Reading the edits to a nanobody against a carboxypeptidase regulatory-like domain protein

The surface this nanobody covers is a patch of strands and loops beside an extended stretch rich in proline, alanine and lysine. It belongs to a bacterial carboxypeptidase regulatory-like domain-containing protein. Every structure and outcome here is computed, and none is measured.

Target: MKLRNALSLALVAAGMVLATPAHEVQAQDAAPRPVKLRFRKAGDTTVIKGAVISIDHTIEAGTTDSLGMVTIPYLEDGGHIVEAVAKGYQAFFDNFTVTPNTPMPLEFEILAFVEAPKPKGVATELTQAGFDARRAKAQGKFFTAAQLKAADGRPLSNLLKVEGKANIVAGPNAESFLAATGKPSCHAAVVRDGLRVYPYESALPPDLDKIFTDYLAGVEFYPTTPADLKDAGTCGALYIWFQK

Starting nanobody: EVQLLESGGGLVQPGGSLRLSCAASGFIYLIDLMSWVRQAPGKGPEWVSGIYKFAPFSMYADSVQGRFTISRDNSKNTLYLQMNSLRAEDTAVYYCARVRLYNTGSSGYFSEILSRGQGTLVTVSS

A model of the two together, with the target as the first chain:
Amino acid sequence: MKLRNALSLALVAAGMVLATPAHEVQAQDAAPRPVKLRFRKAGDTTVIKGAVISIDHTIEAGTTDSLGMVTIPYLEDGGHIVEAVAKGYQAFFDNFTVTPNTPMPLEFEILAFVEAPKPKGVATELTQAGFDARRAKAQGKFFTAAQLKAADGRPLSNLLKVEGKANIVAGPNAESFLAATGKPSCHAAVVRDGLRVYPYESALPPDLDKIFTDYLAGVEFYPTTPADLKDAGTCGALYIWFQK
Amino acid sequence: EVQLLESGGGLVQPGGSLRLSCAASGFIYLIDLMSWVRQAPGKGPEWVSGIYKFAPFSMYADSVQGRFTISRDNSKNTLYLQMNSLRAEDTAVYYCARVRLYNTGSSGYFSEILSRGQGTLVTVSS
Repeated sequence: MKLRNALSLALVAAGMVLATPAHEVQAQDAAPRPVKLRFRKAGDTTVIKGAVISIDHTIEAGTTDSLGMVTIPYLEDGGHIVEAVAKGYQAFFDNFTVTPNTPMPLEFEILAFVEAPKPKGVATELTQAGFDARRAKAQGKFFTAAQLKAADGRPLSNLLKVEGKANIVAGPNAESFLAATGKPSCHAAVVRDGLRVYPYESALPPDLDKIFTDYLAGVEFYPTTPADLKDAGTCGALYIWFQK
Repeated sequence: EVQLLESGGGLVQPGGSLRLSCAASGFIYLIDLMSWVRQAPGKGPEWVSGIYKFAPFSMYADSVQGRFTISRDNSKNTLYLQMNSLRAEDTAVYYCARVRLYNTGSSGYFSEILSRGQGTLVTVSS
């Protein structure tokens, strides 16, 4: 379902009938409905009260209440990014999609610190700013912002399968996962904006059908896991950089 | 872009104190851990302490817990490190850094430096 038909109607009345910048049809004219997010501790039913939440890097959503929830009065349909920090929990980053039919609340699980929170080591050189330097070394397959824009909102799974010749395999709930060539159970590590989201503890790989190219600033596909990606296995790696 | 400028380093006797400052500019995300990272001569970098700009908690490496205090003044976009009870092994170049933390399961955590300054030298010698 495409979004915002009421907005188009107002523009048509003002003689802007030919200005259809990126949206099309016939959806609802009503005030947008609130988006509700709930945050729980991974592995049990404990809600996370007092988590500080940000949407799309800039929208201050406030802190979670006694039910682990925040409410965002307005959020456009489509893909979004959530960031969360809470005492005793790993800094959290995820993407999610809102449609007119998305059930509320959207549920997120955050890993508590397994041990006392004491960072060890210093990761180097794996930043979005370093993308061009790594691309110049040609040790992986890279998709630039221009290539991702030209892909016009395709799922990342499709881009990787068709353009990257990547082995894309089905997950248990019809997800699309990146796997090592010829080894469908060998799931590649995934890093989003410098944060490794797979493997870690009991998490499944991200569903690459839910990551859309028009929100990405860069993609790095490594058939062989980089040596500096500690505890990531040997099944390759995928680095995803979101647009700001 | 994020720009970071450290100051306050110098020469101090063991048991003494110093206060480092870091002037920050540019946009800092919620999940960015504003940190002090140090590098002693002949050693790799070591994360020392961090604080989130928009959340009310801070973290310390075991080697400095109880001796160092990190703080921030968001109205001045400035990060501070109060270093007390200094020891010779605290001698290092201290960098203000924007870092991300990763939980690697049983291996613990590591930090990725997203931005850093040029550093300020702290020398602790008798």

Edits are always to the binder, and residues are numbered sequentially along each chain, not by an antibody scheme.

Q: What follows from L30I in CDR1 with L114E in CDR3?

A: Computed binding goes down. The binder's Leu30 rests on target Val52, Ile53, Ser54, Glu83, Ala84 and Val85, while its Leu114 has no lasting contact. The mutant cannot be placed reliably. Isoleucine branches closer to the backbone and may fit this patch poorly, though the new charge could also matter.

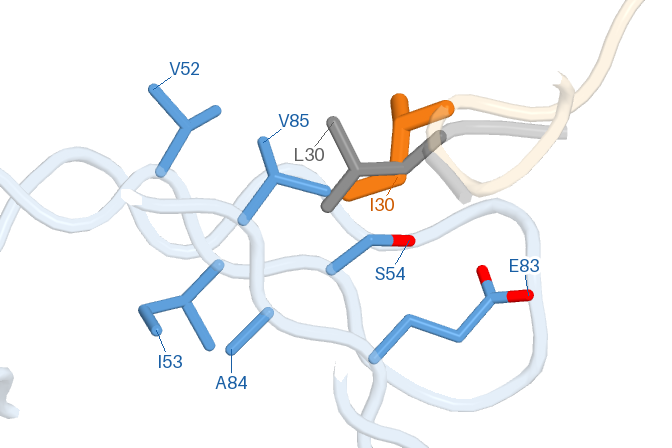
L30I laid onto the earlier pose, with the old side chain gray, the new one orange and target residues, including Val52 and Val85, blue. Only one of the repeated predictions is pictured each time, with dashes for its possible hydrogen bonds; the text follows the consensus of the predictions, so the two can differ.

Q: How does the start fare with I31N in CDR1 and S106H and S111G in CDR3?

A: It is predicted to bind far worse, with no dependable pose. Binder Ile31 lies against target Glu83, Ala91 and Phe93, a largely nonpolar setting that probably suits asparagine badly. Glycine also removes the Ser111 hydroxyl that bonds to the target's Gly121 backbone, whereas Ser106 only grazes target Glu115.

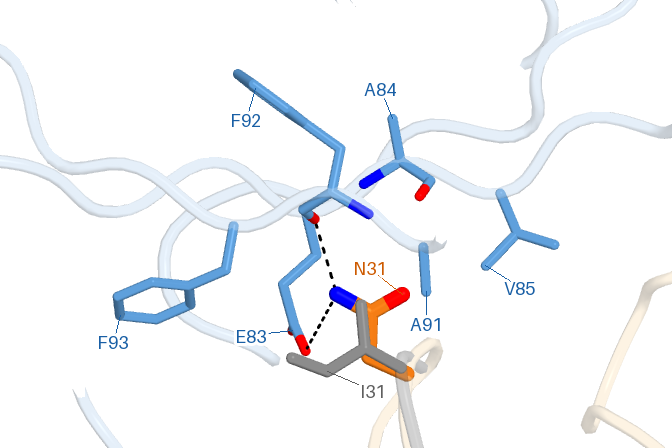
I31N beside target Glu83, Ala91 and Phe93.

Q: What about Y29K in CDR1 with F57Y in CDR2?

A: This mutant underperforms in silico. Before the edits, binder Tyr29 leans on target His57, and binder Phe57 on target Ala86 and Lys87. Lysine may be a poor substitute for a ring against histidine, but the new arrangement is too uncertain to tell.

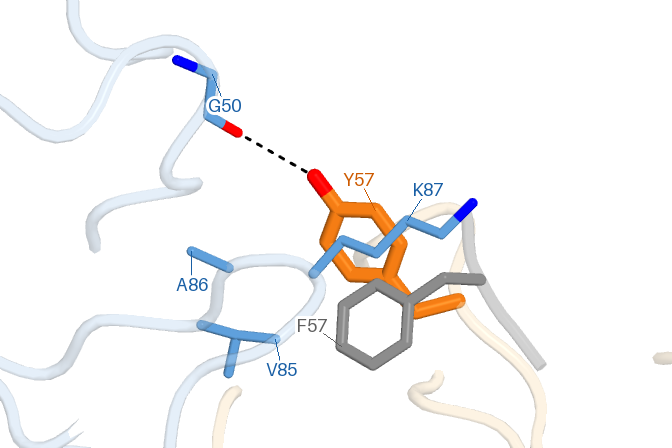
F57Y near target Ala86 and Lys87.

Q: What happens when I31Y and S111F bring in two aromatic rings?

A: The mutant is much less likely to bind, by the model, and its position is unresolved. Tyrosine may crowd the space by target Ala91 and Phe93, and phenylalanine cannot supply serine's hydrogen bond to target Gly121.

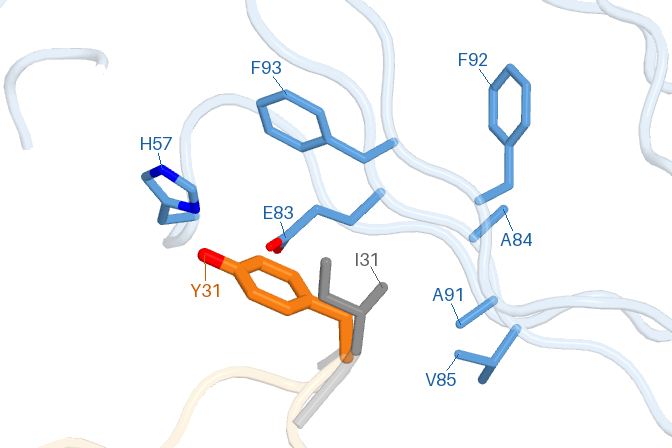
I31Y laid onto the earlier pose, with target Glu83, Ala91 and Phe93.

Q: How does CDR3 respond to Y109F, S111K and E112R?

A: The trio is predicted to weaken binding. In the start, binder Tyr109 contacts target Phe113 and Pro119, and binder Glu112 has no regular partner. No trustworthy pose emerges, but added positive charge might be unwelcome near target Lys118 and Lys120.

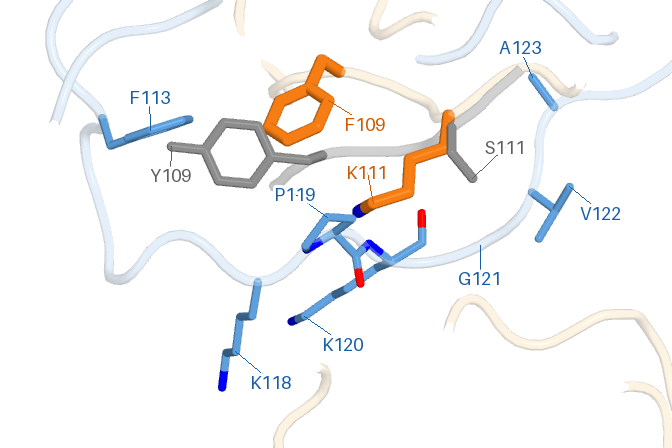
Y109F and S111K laid onto the earlier pose, with target Phe113 and Lys118 through Ala123.

Q: What do two amides in CDR1, F27N and L30Q, do?

A: They lower computed binding and leave the placement unclear. The binder gives up the Phe27 ring against target His57 and the leucine against target Val52 and Val85. Polar amides plausibly cover these surfaces less well.

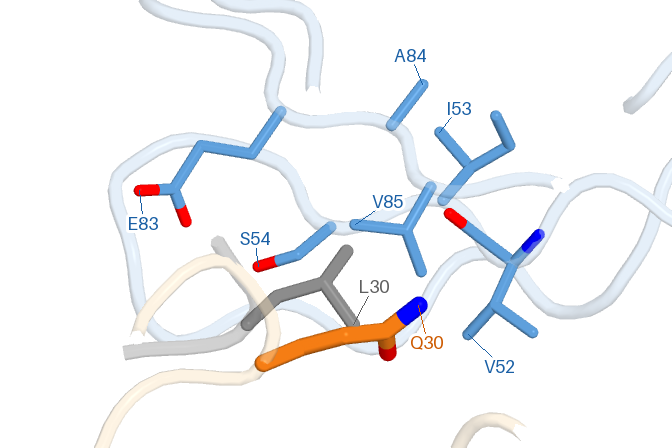
L30Q laid onto the earlier pose, with target Val52, Ile53 and Val85.

Q: What if F27H is paired with Y102F in CDR3?

A: Computed binding is about level, so the start remains the best design so far. In a shifted pose, binder His27 trades packing on target His57 for a hydrogen bond to its backbone. Position 102 loses a faint contact with target Gln90, and binder Met59 meets target Pro117. These small exchanges may cancel.

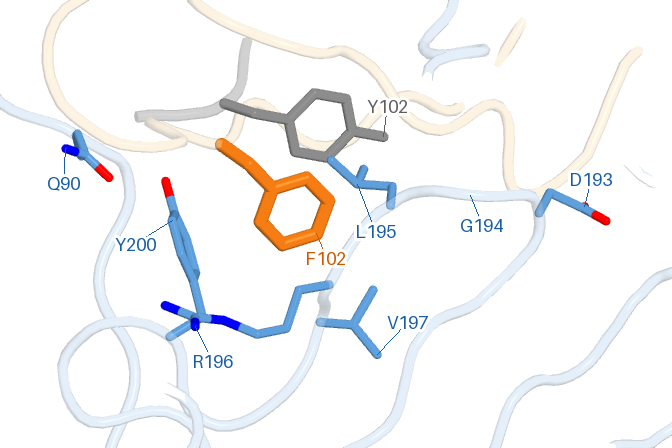
Y102F with target Gln90, Asp193 and Leu195.

Q: How do F54H in CDR2 and T104S and F110Y in CDR3 play out?

A: The mutant outperforms the start in silico, and all three edits carry forward. The binder shifts, and its ring at 110 moves from target Ala123 to Lys120. Its Ser104 brushes target Arg192, where threonine has no stable contact, and its His54, like the phenylalanine, only skims target Val52. These modest differences do not clearly explain the gain.

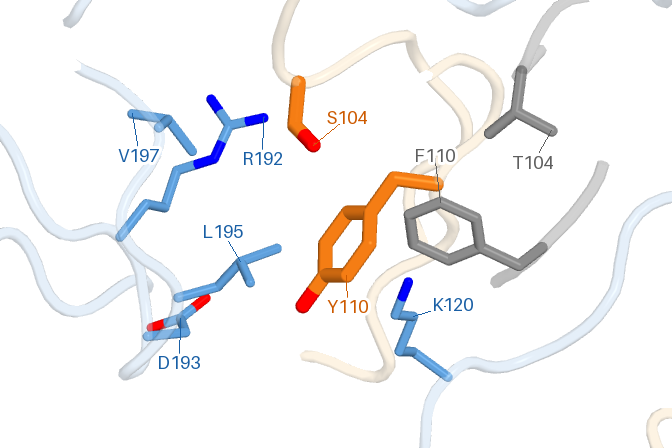
F110Y and T104S near target Lys120 and Arg192, with the old binder laid onto the new pose.

Q: From there, what comes of Y52F in CDR2 with Y110R and S115I in CDR3?

A: Computed binding falls steeply, and no pose is convincing. Beforehand, binder Tyr52, Tyr110 and Ser115 touch target Val85, Lys120 and Lys244, respectively. Arginine beside lysine could be repulsive, though either of the other edits may contribute.

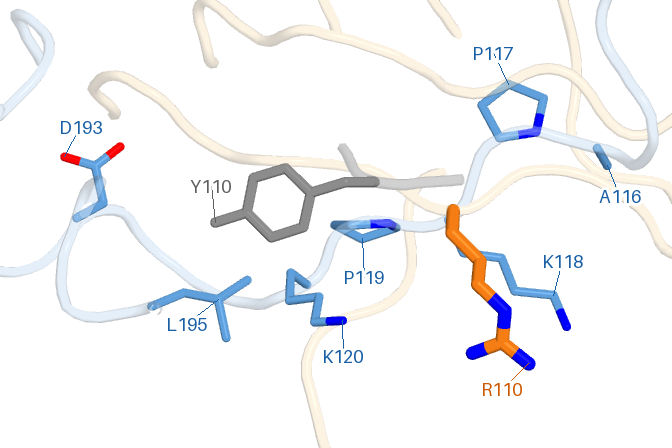
Y110R laid onto the earlier pose, with target Lys118, Lys120 and Asp193.

Q: And Y52V with F57Y, both in CDR2?

A: This pair is predicted to weaken binding greatly, leaving the geometry in doubt. In the best design so far, both rings lie on target Val85, with binder Phe57 also reaching target Val52, Ala86 and Lys87. Valine may be too short to fill the tyrosine's place.

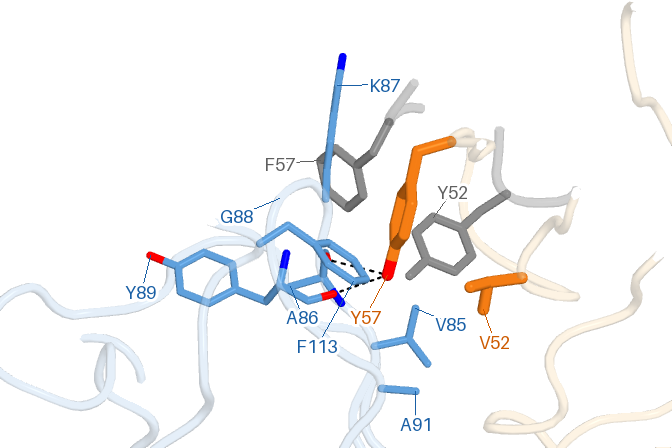
F57Y and Y52V around target Val85, Ala86 and Lys87.

Q: What is the effect of S104D and S111L in CDR3?

A: Computed binding goes up, making this the best design so far. As the pose shifts, binder Asp104 turns a glancing touch on target Arg192 into close packing and a salt bridge. Position 111 gives up its hydrogen bond, by now to the target's Lys118 backbone, and the leucine only grazes target Asp193, Gly194 and Leu195. The charge pair is the likelier cause, but neither edit is tested alone.

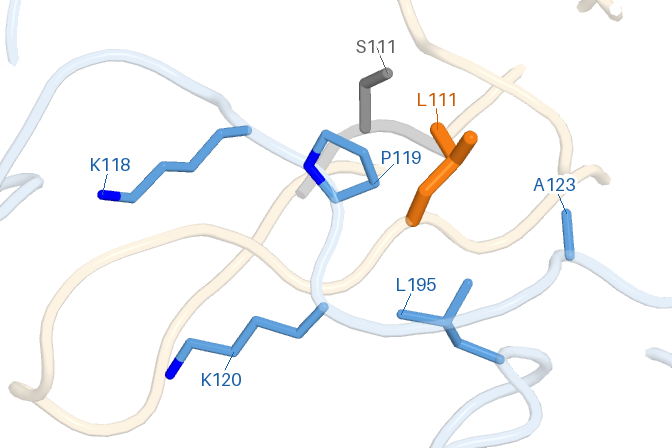
S111L with target Lys118, Lys120 and Leu195.

Q: With those kept, how does F57Y do alongside G105E and E112L in CDR3?

A: The mutant is predicted to bind worse. The binder moves, and its Tyr57 keeps target Ala86 and Lys87 while adding Val85 and a hydrogen bond to the Gly50 backbone. Binder Ala55 gains contacts too. However, position 112 exchanges packing on target Asp193 for a slight touch on Ala123, and position 105 loses its light contact with target Val114. The CDR3 losses may outweigh the gains.

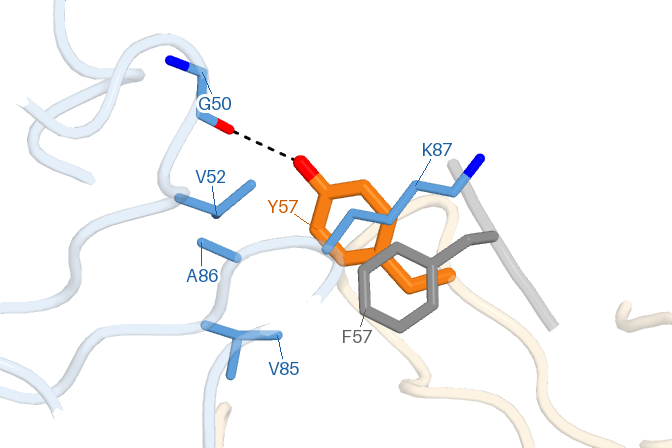
F57Y near target Gly50, Val85 and Lys87, with the old binder laid onto the new pose.

Q: What does I31Y give with N103V and S106F in CDR3?

A: It underperforms badly in silico, with no credible placement. The side chains of binder Asn103 and Ser106 hydrogen-bond to target Gln90 and Lys120, which their nonpolar replacements cannot do. Tyrosine at 31 may again be too bulky.

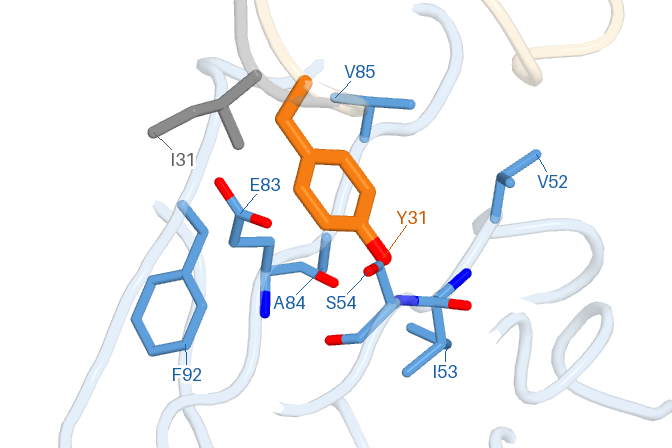
I31Y laid onto the earlier pose, with target Glu83, Val85 and Phe92.

Q: How about I31V with N103E and S107D in CDR3?

A: The mutant is less likely to bind, by the model. In its altered pose, the shorter Val31 keeps target Glu83 and Ala91 but misses Phe93, and binder Tyr109 leaves target Phe113 for Lys118 and Pro119. Binder Glu103 retains only the backbone bond to target Gln90 while reaching Phe113 and Val114. The backbone bond at 107 switches from target Lys120 to Lys118, and binder Asp104 gains a salt bridge to Lys120. The new contacts apparently do not repay those lost.

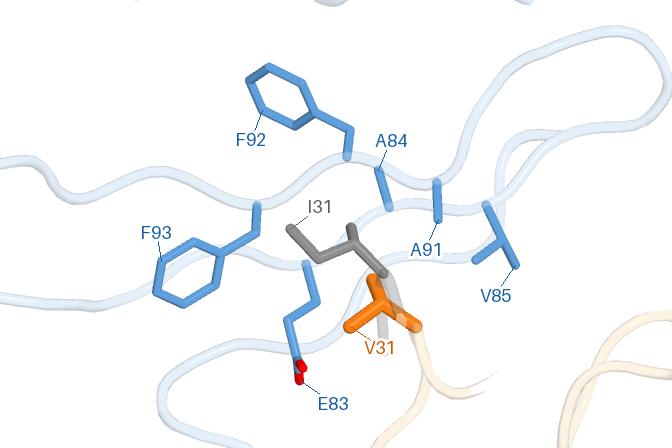
I31V beside target Glu83, Ala91 and Phe93.

The best design overall differs from the start by F54H, T104D, F110Y and S111L. It is predicted to bind far better than the start, with moderate confidence in the modelled interface.

Final nanobody: EVQLLESGGGLVQPGGSLRLSCAASGFIYLIDLMSWVRQAPGKGPEWVSGIYKHAPFSMYADSVQGRFTISRDNSKNTLYLQMNSLRAEDTAVYYCARVRLYNDGSSGYYLEILSRGQGTLVTVSS

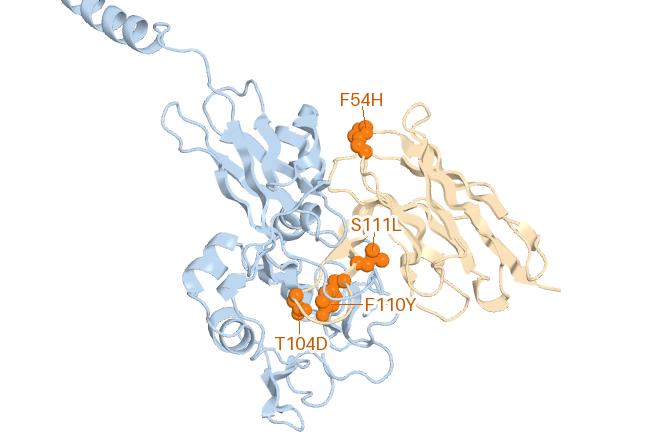
The final complex, with the target pale blue, the binder pale orange and side chains that differ from the start as orange spheres.

The predictions favor a binder that lays Leu30 and Ile31 on the target's strands around Val52, Val85 and Phe93, supported by rings at binder positions 27, 29, 52 and 57. In the final model, binder His54 also hydrogen-bonds to target Glu60. In CDR3 they favor an acid at 104 facing target Arg192, hydrogen-bonding side chains at 103 and 106, Tyr109 against target Phe113 and Pro117, and Tyr110 against target Arg192, Leu195 and Val197.

Because the edits come in groups, each single preference is an inference. With that caution, the predictions argue against changing the size, shape or polarity of binder residues 30 and 31, removing the ring at 52, putting tyrosine at 57, or adding positive charge near the target's lysine-rich stretch.